Our target was a bacterial glutaredoxin domain-containing protein. The site lay mostly on its loops, bordered by helices and a short stretch of strand, and the binder was a nanobody.

The target's sequence: MPRVTVYTSQSCPHCTTAKNYLLKEGIPFTEKDVTADPSAQRELASLGARGVPTFAIDDEVIVGFDRPRIEALLGARVIECPSCRKRLKVPANKGILKVTCPGCSHVFKVRT

The starting nanobody: AVQLQASGGGFVQPGGSLRLSCAASGFTLPIATMGWFRQAPGKEREFVSYIRWSSGNTYYEDSVKGRFTISRDNSKNTVYLQMNSLRAEDTATYYCAATADDEERYLTELYWGQGTQVTVSS

The two are predicted to dock like this:
Amino acid sequence: MPRVTVYTSQSCPHCTTAKNYLLKEGIPFTEKDVTADPSAQRELASLGARGVPTFAIDDEVIVGFDRPRIEALLGARVIECPSCRKRLKVPANKGILKVTCPGCSHVFKVRT
Amino acid sequence: AVQLQASGGGFVQPGGSLRLSCAASGFTLPIATMGWFRQAPGKEREFVSYIRWSSGNTYYEDSVKGRFTISRDNSKNTVYLQMNSLRAEDTATYYCAATADDEERYLTELYWGQGTQVTVSS
Repeated sequence: MPRVTVYTSQSCPHCTTAKNYLLKEGIPFTEKDVTADPSAQRELASLGARGVPTFAIDDEVIVGFDRPRIEALLGARVIECPSCRKRLKVPANKGILKVTCPGCSHVFKVRT
Repeated sequence: AVQLQASGGGFVQPGGSLRLSCAASGFTLPIATMGWFRQAPGKEREFVSYIRWSSGNTYYEDSVKGRFTISRDNSKNTVYLQMNSLRAEDTATYYCAATADDEERYLTELYWGQGTQVTVSS
């Protein structure tokens, strides 16, 4: 499962909608309240975001409740290259994909 | 560029009063709320008071109810915090804050002013 952090604030309707979506989908997440925690505010700023909700999903940052993009990232799976064991992200539910490893250039197929 | 200009801090004895003001400029999105947070050294930043711009409704942290009054100038994007019956525990840096909604992105933008120091001491 991807690591999900959601930056929120006090009295934020879209934050409530975002958290309810993640709970309904059974996706575990860490909440950081930027109004209560100045370090969370600094983290949000360092991600290039000025607003909430903001999602950090592994290495990706999504500003606002951009549901299509969030669903695409949460539909990704982590696999290992059979040659070099590098961990790779691939889209989920796309049938059989031909993947080129960015670490060793090995080409292989994976059932999603 | 968005700016929040806060002023009115200072030194005051216990039981005294101060009035903070905060003027907002440069917003391209509709303001949703304006208000105040405070942070004492070694403590988390805490909510003090805000006004919801659409309704004019005011909200207060429990420890300041009855002592602090937030108000606004409807012709300007300006809020005021009248602080009465000040106590030592009110000593903090006070920050003006505003939010603005971007409904196309399902996002609330957050804006902070520079702090103004309030020191309540004998």

Numbering runs sequentially along each chain, not by an antibody scheme. Every structure and binding effect here came from computation, with nothing measured. Each variant was built on the best design so far, which we'll call the reference.

## Variant 1

Glu103Ala+Leu107Glu was predicted to be strongly affinity-reducing. In the binder's CDR3 loop, Glu103 had hydrogen-bonded to target His14, while Leu107 lay against target Gly51, Val52, Val63 and Gly64. The variant found no reliable placement. Burying a charge on that nonpolar patch may have been costly, though the two changes weren't separated.

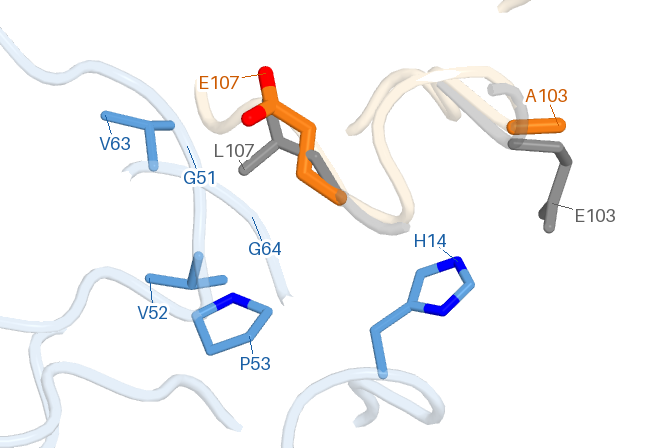
Leu107Glu+Glu103Ala beside target His14, Val52 and Val63, with old side chains gray, new ones orange and target residues blue. Dashes in these pictures mark polar contacts in a single prediction; the description keeps to bonds found in a majority of the models.

## Variant 2

With Tyr106Ile+Leu110Phe, modelled affinity was higher than the reference's. Like the tyrosine, Ile106 rested against target His14 and Phe65 and shared a backbone hydrogen bond with Phe65. Further along CDR3, Phe110 kept leucine's contacts with target Ser9 and Val52 and its backbone bond to Arg50, while also reaching Val34 and Leu44. The ring plausibly filled that hollow better.

Elsewhere, framework Glu44 gained a salt bridge to target Arg42, and binder Glu103 lost its bond to target His14. Both changes were carried forward.

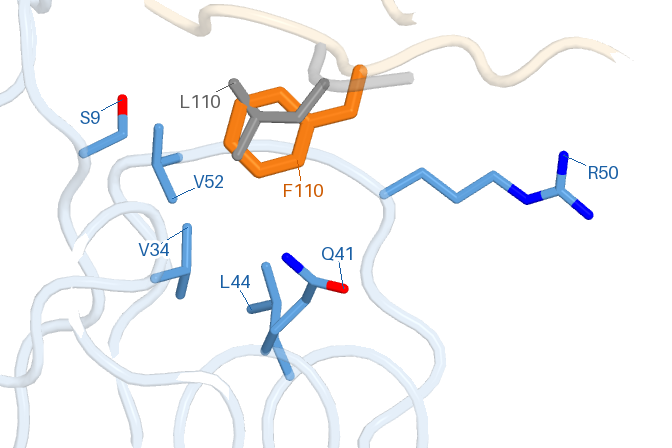
Leu110Phe among target Ser9, Val34, Leu44 and Val52.

## Variant 3

Carrying Thr108Ser+Phe110Leu, the nanobody was expected to bind more weakly than the reference. Ser108, in CDR3, preserved threonine's backbone bond to target Val52, but Leu110 fell short of target Val34 and Leu44. That suggested the ring mattered, although threonine's missing methyl could have contributed.

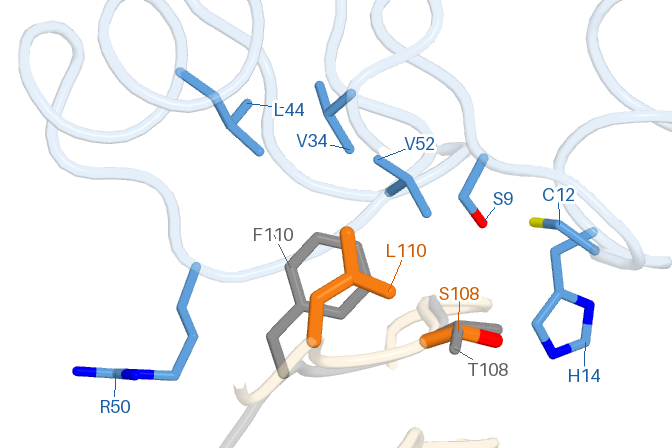
Phe110Leu+Thr108Ser with target Val34, Leu44 and Val52.

## Variant 4

Glu109Asn, within CDR3, was predicted to disfavor binding. Both side chains only grazed target Arg50 and Gly51, so direct contacts explained little. Perhaps the negative charge had attracted that arginine from a distance.

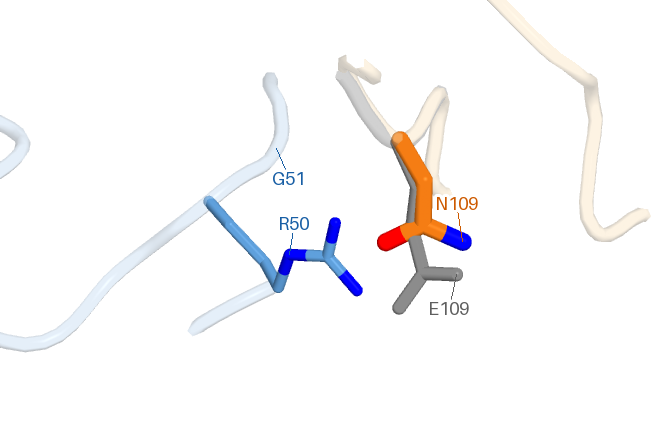
Glu109Asn near target Arg50 and Gly51.

## Variant 5

Leu107Gly against the reference gave a large computed advantage to the reference. The leucine had covered target Gly51, Val52, Val63 and Gly64, and without it the complex couldn't be modelled with confidence. Glycine probably both emptied that patch and loosened the loop.

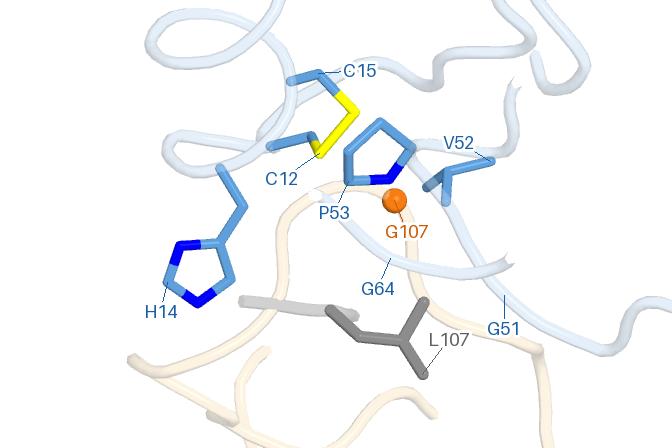
Leu107Gly laid onto the reference's pose, near target Gly51, Val52 and Gly64.

## Variant 6

Asn57Ser was predicted to be affinity-enhancing. Neither residue at this CDR2 position touched the target consistently, and binder Tyr50 actually lost a hydrogen bond to target Ser11. The contacts didn't explain the gain, but the serine was kept.

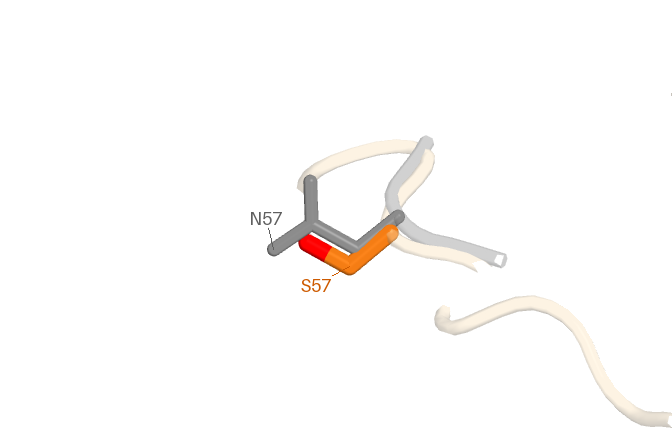
Asn57Ser, with no target residue close enough to draw.

## Variant 7

For Glu103Gly+Thr108Tyr, modelled affinity was far lower than the reference's. Glu103 had only brushed target His14, while Thr108 bonded backbone to backbone with target Val52. No dependable binding arrangement remained. A bulky tyrosine might have crowded that close approach, or glycine might have made CDR3 too flexible.

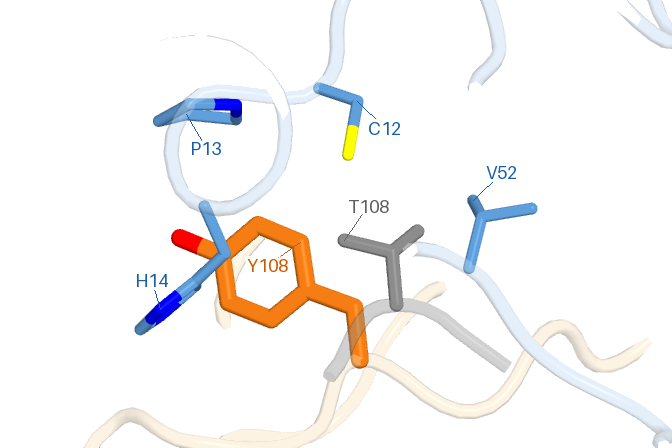
Thr108Tyr beside target Cys12, Pro13, His14 and Val52.

## Variant 8

Carrying Phe110Met, the design was predicted to be a weaker binder than the reference. Methionine retained the ring's contacts with target Val34, Gly51 and Val52 and the backbone bond to Arg50, but lost Ser9. A flexible nonpolar chain seemed only a partial substitute for a broad, rigid ring.

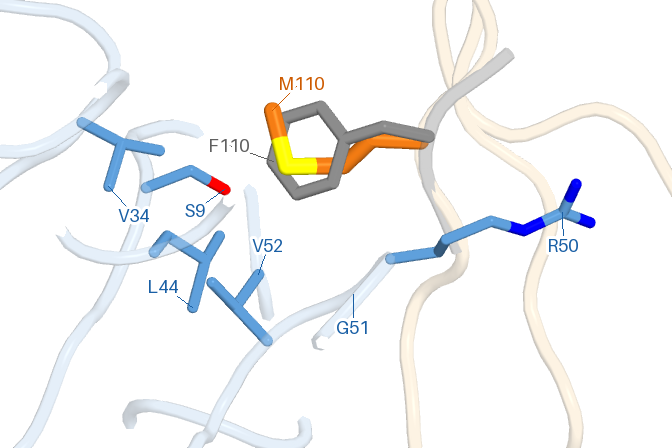
Phe110Met among target Ser9, Val34, Gly51 and Val52.

## Variant 9

Phe110Asp strongly disfavored binding in the prediction. The ring had nestled against target Val34 and Val52, whereas the aspartate variant had no convincing fit. A carboxylate would presumably shed water there and get little in return.

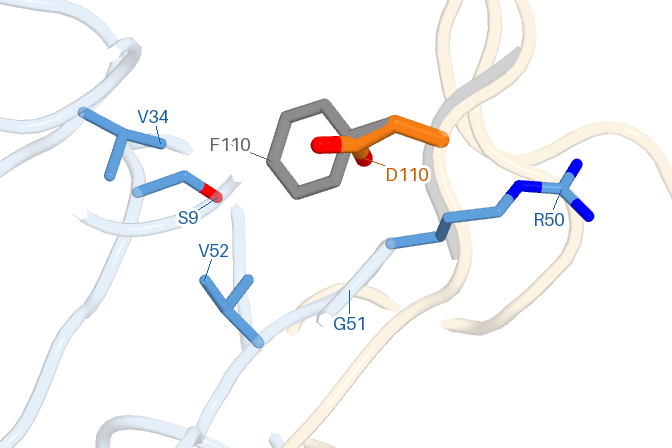
Phe110Asp laid onto the reference's pose, near target Val34, Arg50 and Val52.

## Variant 10

Between Glu103Thr+Phe110His and the reference, the computed advantage went heavily to the reference. Thr103 lost glutamate's faint touch on target His14. His110 held the backbone bond to target Arg50 but none of phenylalanine's packing. The smaller, more polar ring was the likelier cause, though it wasn't tested alone.

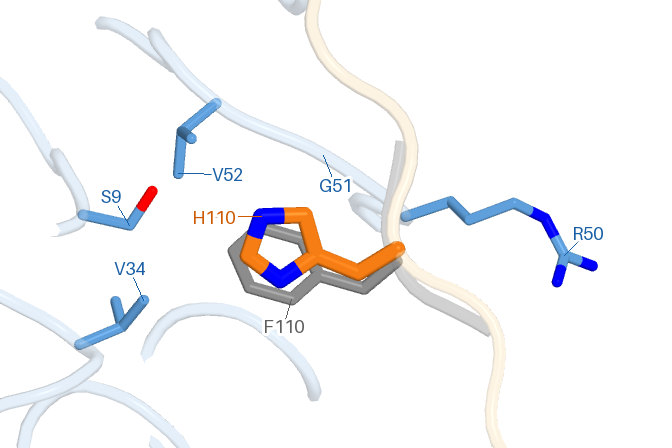
Phe110His with target Ser9, Val34, Arg50 and Val52.

## Variant 11

Leu107Asn was computed to be sharply affinity-reducing. Leucine's seat on target Val52, Val63 and the neighboring glycines gave way to an uncertain complex. Asparagine is branched much like leucine but is polar, which suggested that this patch needed hydrocarbon.

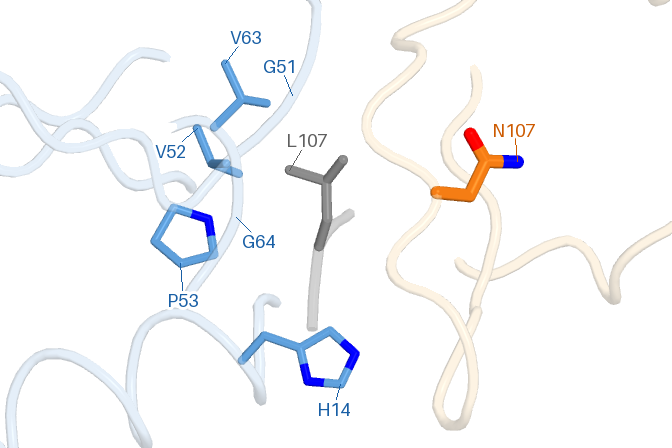
Leu107Asn laid onto the reference's pose, near target Val52, Val63 and Gly64.

## Variant 12

The Tyr50Lys+Phe110Arg variant's predicted affinity was far below the reference's. Binder Tyr50, in CDR2, had leaned on target Gln10 and Ser11, and Phe110 had filled the hollow beside target Arg50. With both rings replaced by positive charges, the binder couldn't be placed reliably. Lost packing or charge repulsion could have been responsible.

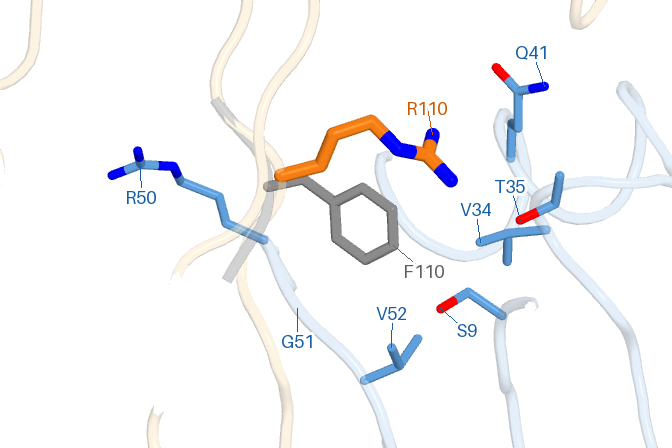
Phe110Arg laid onto the reference's pose, near target Val34, Arg50 and Val52.

## Variant 13

Carrying Phe110Ser, the nanobody was expected to be a much weaker binder than the reference. Serine kept the backbone bond to target Arg50 but lost the ring's packing. Binder Phe37, Phe47 and Tyr50 also lost contact with target Gln41, Thr35 and Gln10, respectively, as though emptying the hollow unsettled the wider interface.

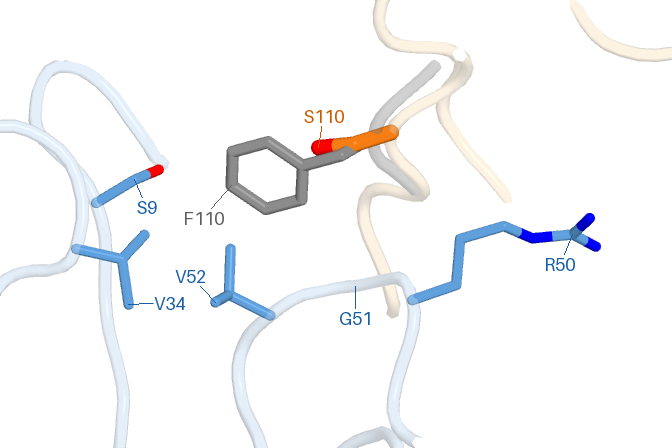
Phe110Ser with target Ser9, Val34, Arg50 and Val52.

## Variant 14

Ile106Tyr+Phe110Pro, within CDR3, was predicted to disfavor binding severely. These positions had made backbone bonds to target Phe65 and Arg50, and now no trustworthy complex emerged. Tyrosine had fitted at 106 in the starting design, so suspicion fell on proline, which lacks both an aromatic ring and a backbone amide hydrogen.

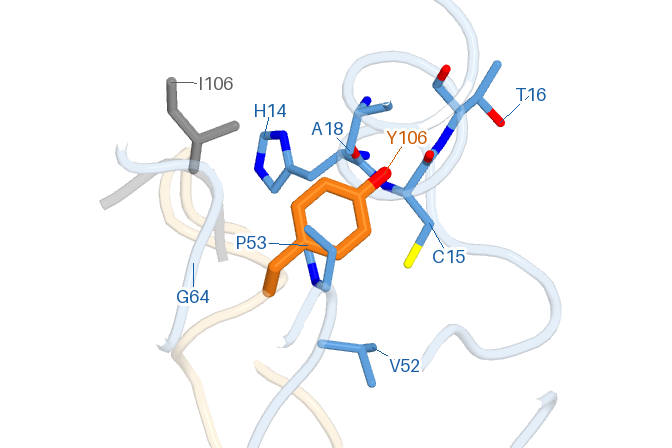
Ile106Tyr laid onto the reference's pose, near target His14, Cys15 and Gly64.

## Variant 15

Arg52Glu against the reference gave the computed advantage to the variant. This CDR2 arginine had hydrogen-bonded to target Ser11. Glutamate did so too and also settled against the serine, while binder Tyr50 regained its own bond there. The shorter side chain may have suited that target loop better, and it joined the reference.

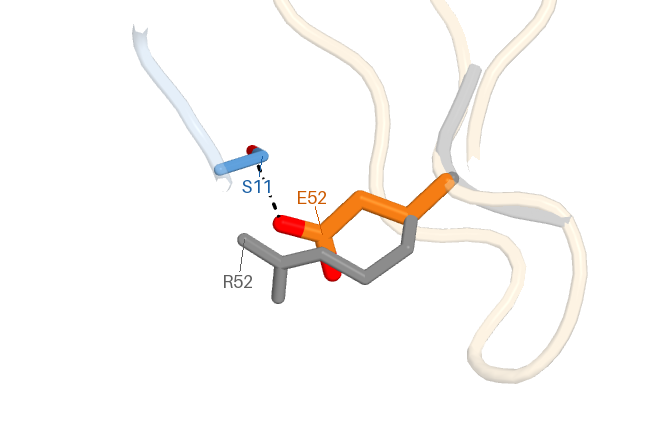
Arg52Glu beside target Ser11.

## Variant 16

Glu103Pro was predicted to be essentially affinity-neutral. Glutamate had merely skimmed target His14, and proline made no lasting contact. Apparently this position had little to lose.

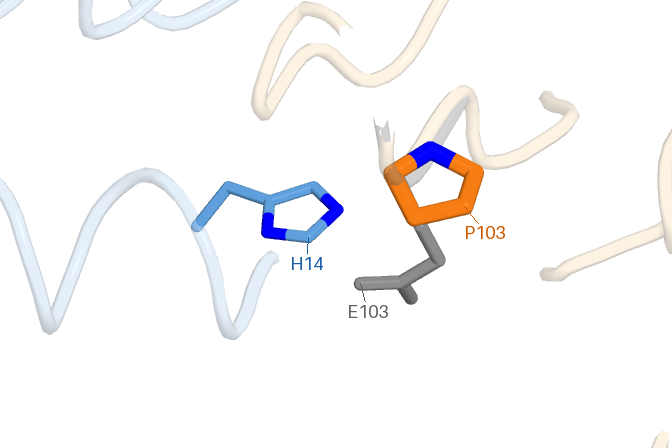
Glu103Pro near target His14.

## Variant 17

With Leu107Thr, modelled affinity was lower than the reference's. Threonine still met target Val63 and Gly64 but no longer Gly51 or Val52, and a restored bond from binder Glu103 to target His14 didn't compensate. The side chain was probably too short and polar to span the patch.

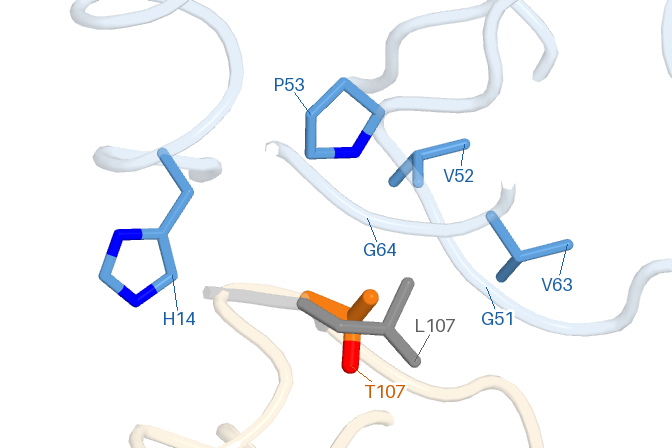
Leu107Thr among target Gly51, Val52, Val63 and Gly64.

## Variant 18

Carrying Tyr59Ile, the design was expected to bind more weakly than the reference. This CDR2 tyrosine had lightly touched target Ser11, and isoleucine just reached target Gln10. Such marginal contacts left the loss unexplained.

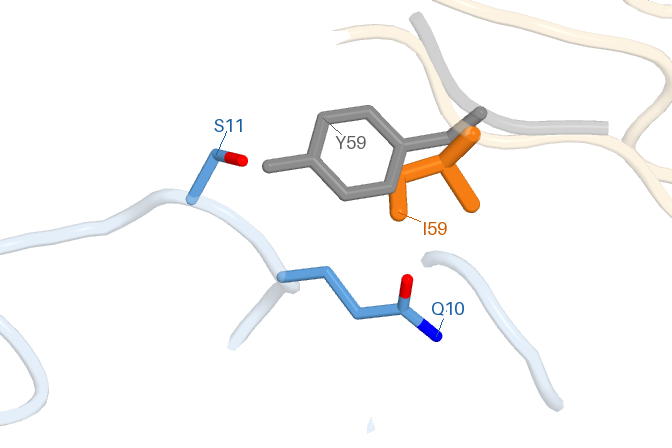
Tyr59Ile near target Gln10 and Ser11.

## What the target wanted

The best design carried Arg52Glu+Asn57Ser+Tyr106Ile+Leu110Phe. It was predicted to bind far better than the start, with a confidently modelled interface.

Its sequence: AVQLQASGGGFVQPGGSLRLSCAASGFTLPIATMGWFRQAPGKEREFVSYIEWSSGSTYYEDSVKGRFTISRDNSKNTVYLQMNSLRAEDTATYYCAATADDEERILTEFYWGQGTQVTVSS

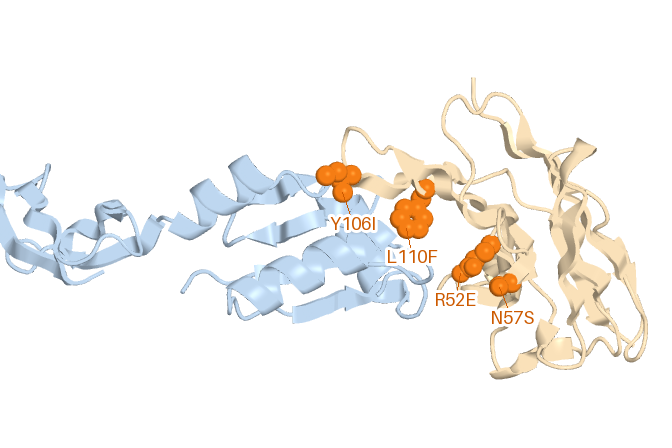
The final complex, with the target pale blue, the binder pale orange and side chains that differ from the start as orange spheres.

The predictions favored a CDR3 whose backbone, at 106, 108 and 110, bonded to target Phe65, Val52 and Arg50. Those bonds needed hydrophobic support: leucine at 107 to span target Val52 and Val63, and phenylalanine at 110 to fill the hollow lined by target Ser9, Val34, Leu44 and Val52. Isoleucine at 106 and threonine at 108 fitted well, though neither was tested alone.

Around that core, the models favored binder Glu52 alongside Tyr50 at target Ser11, with framework Glu44 and Phe47 meeting target Arg42 and Thr35. They also preferred binder Ser57, Tyr59 and Glu109 for less evident reasons, while position 103 tolerated proline. Above all, they argued against small, polar or charged side chains at binder positions 107 and 110.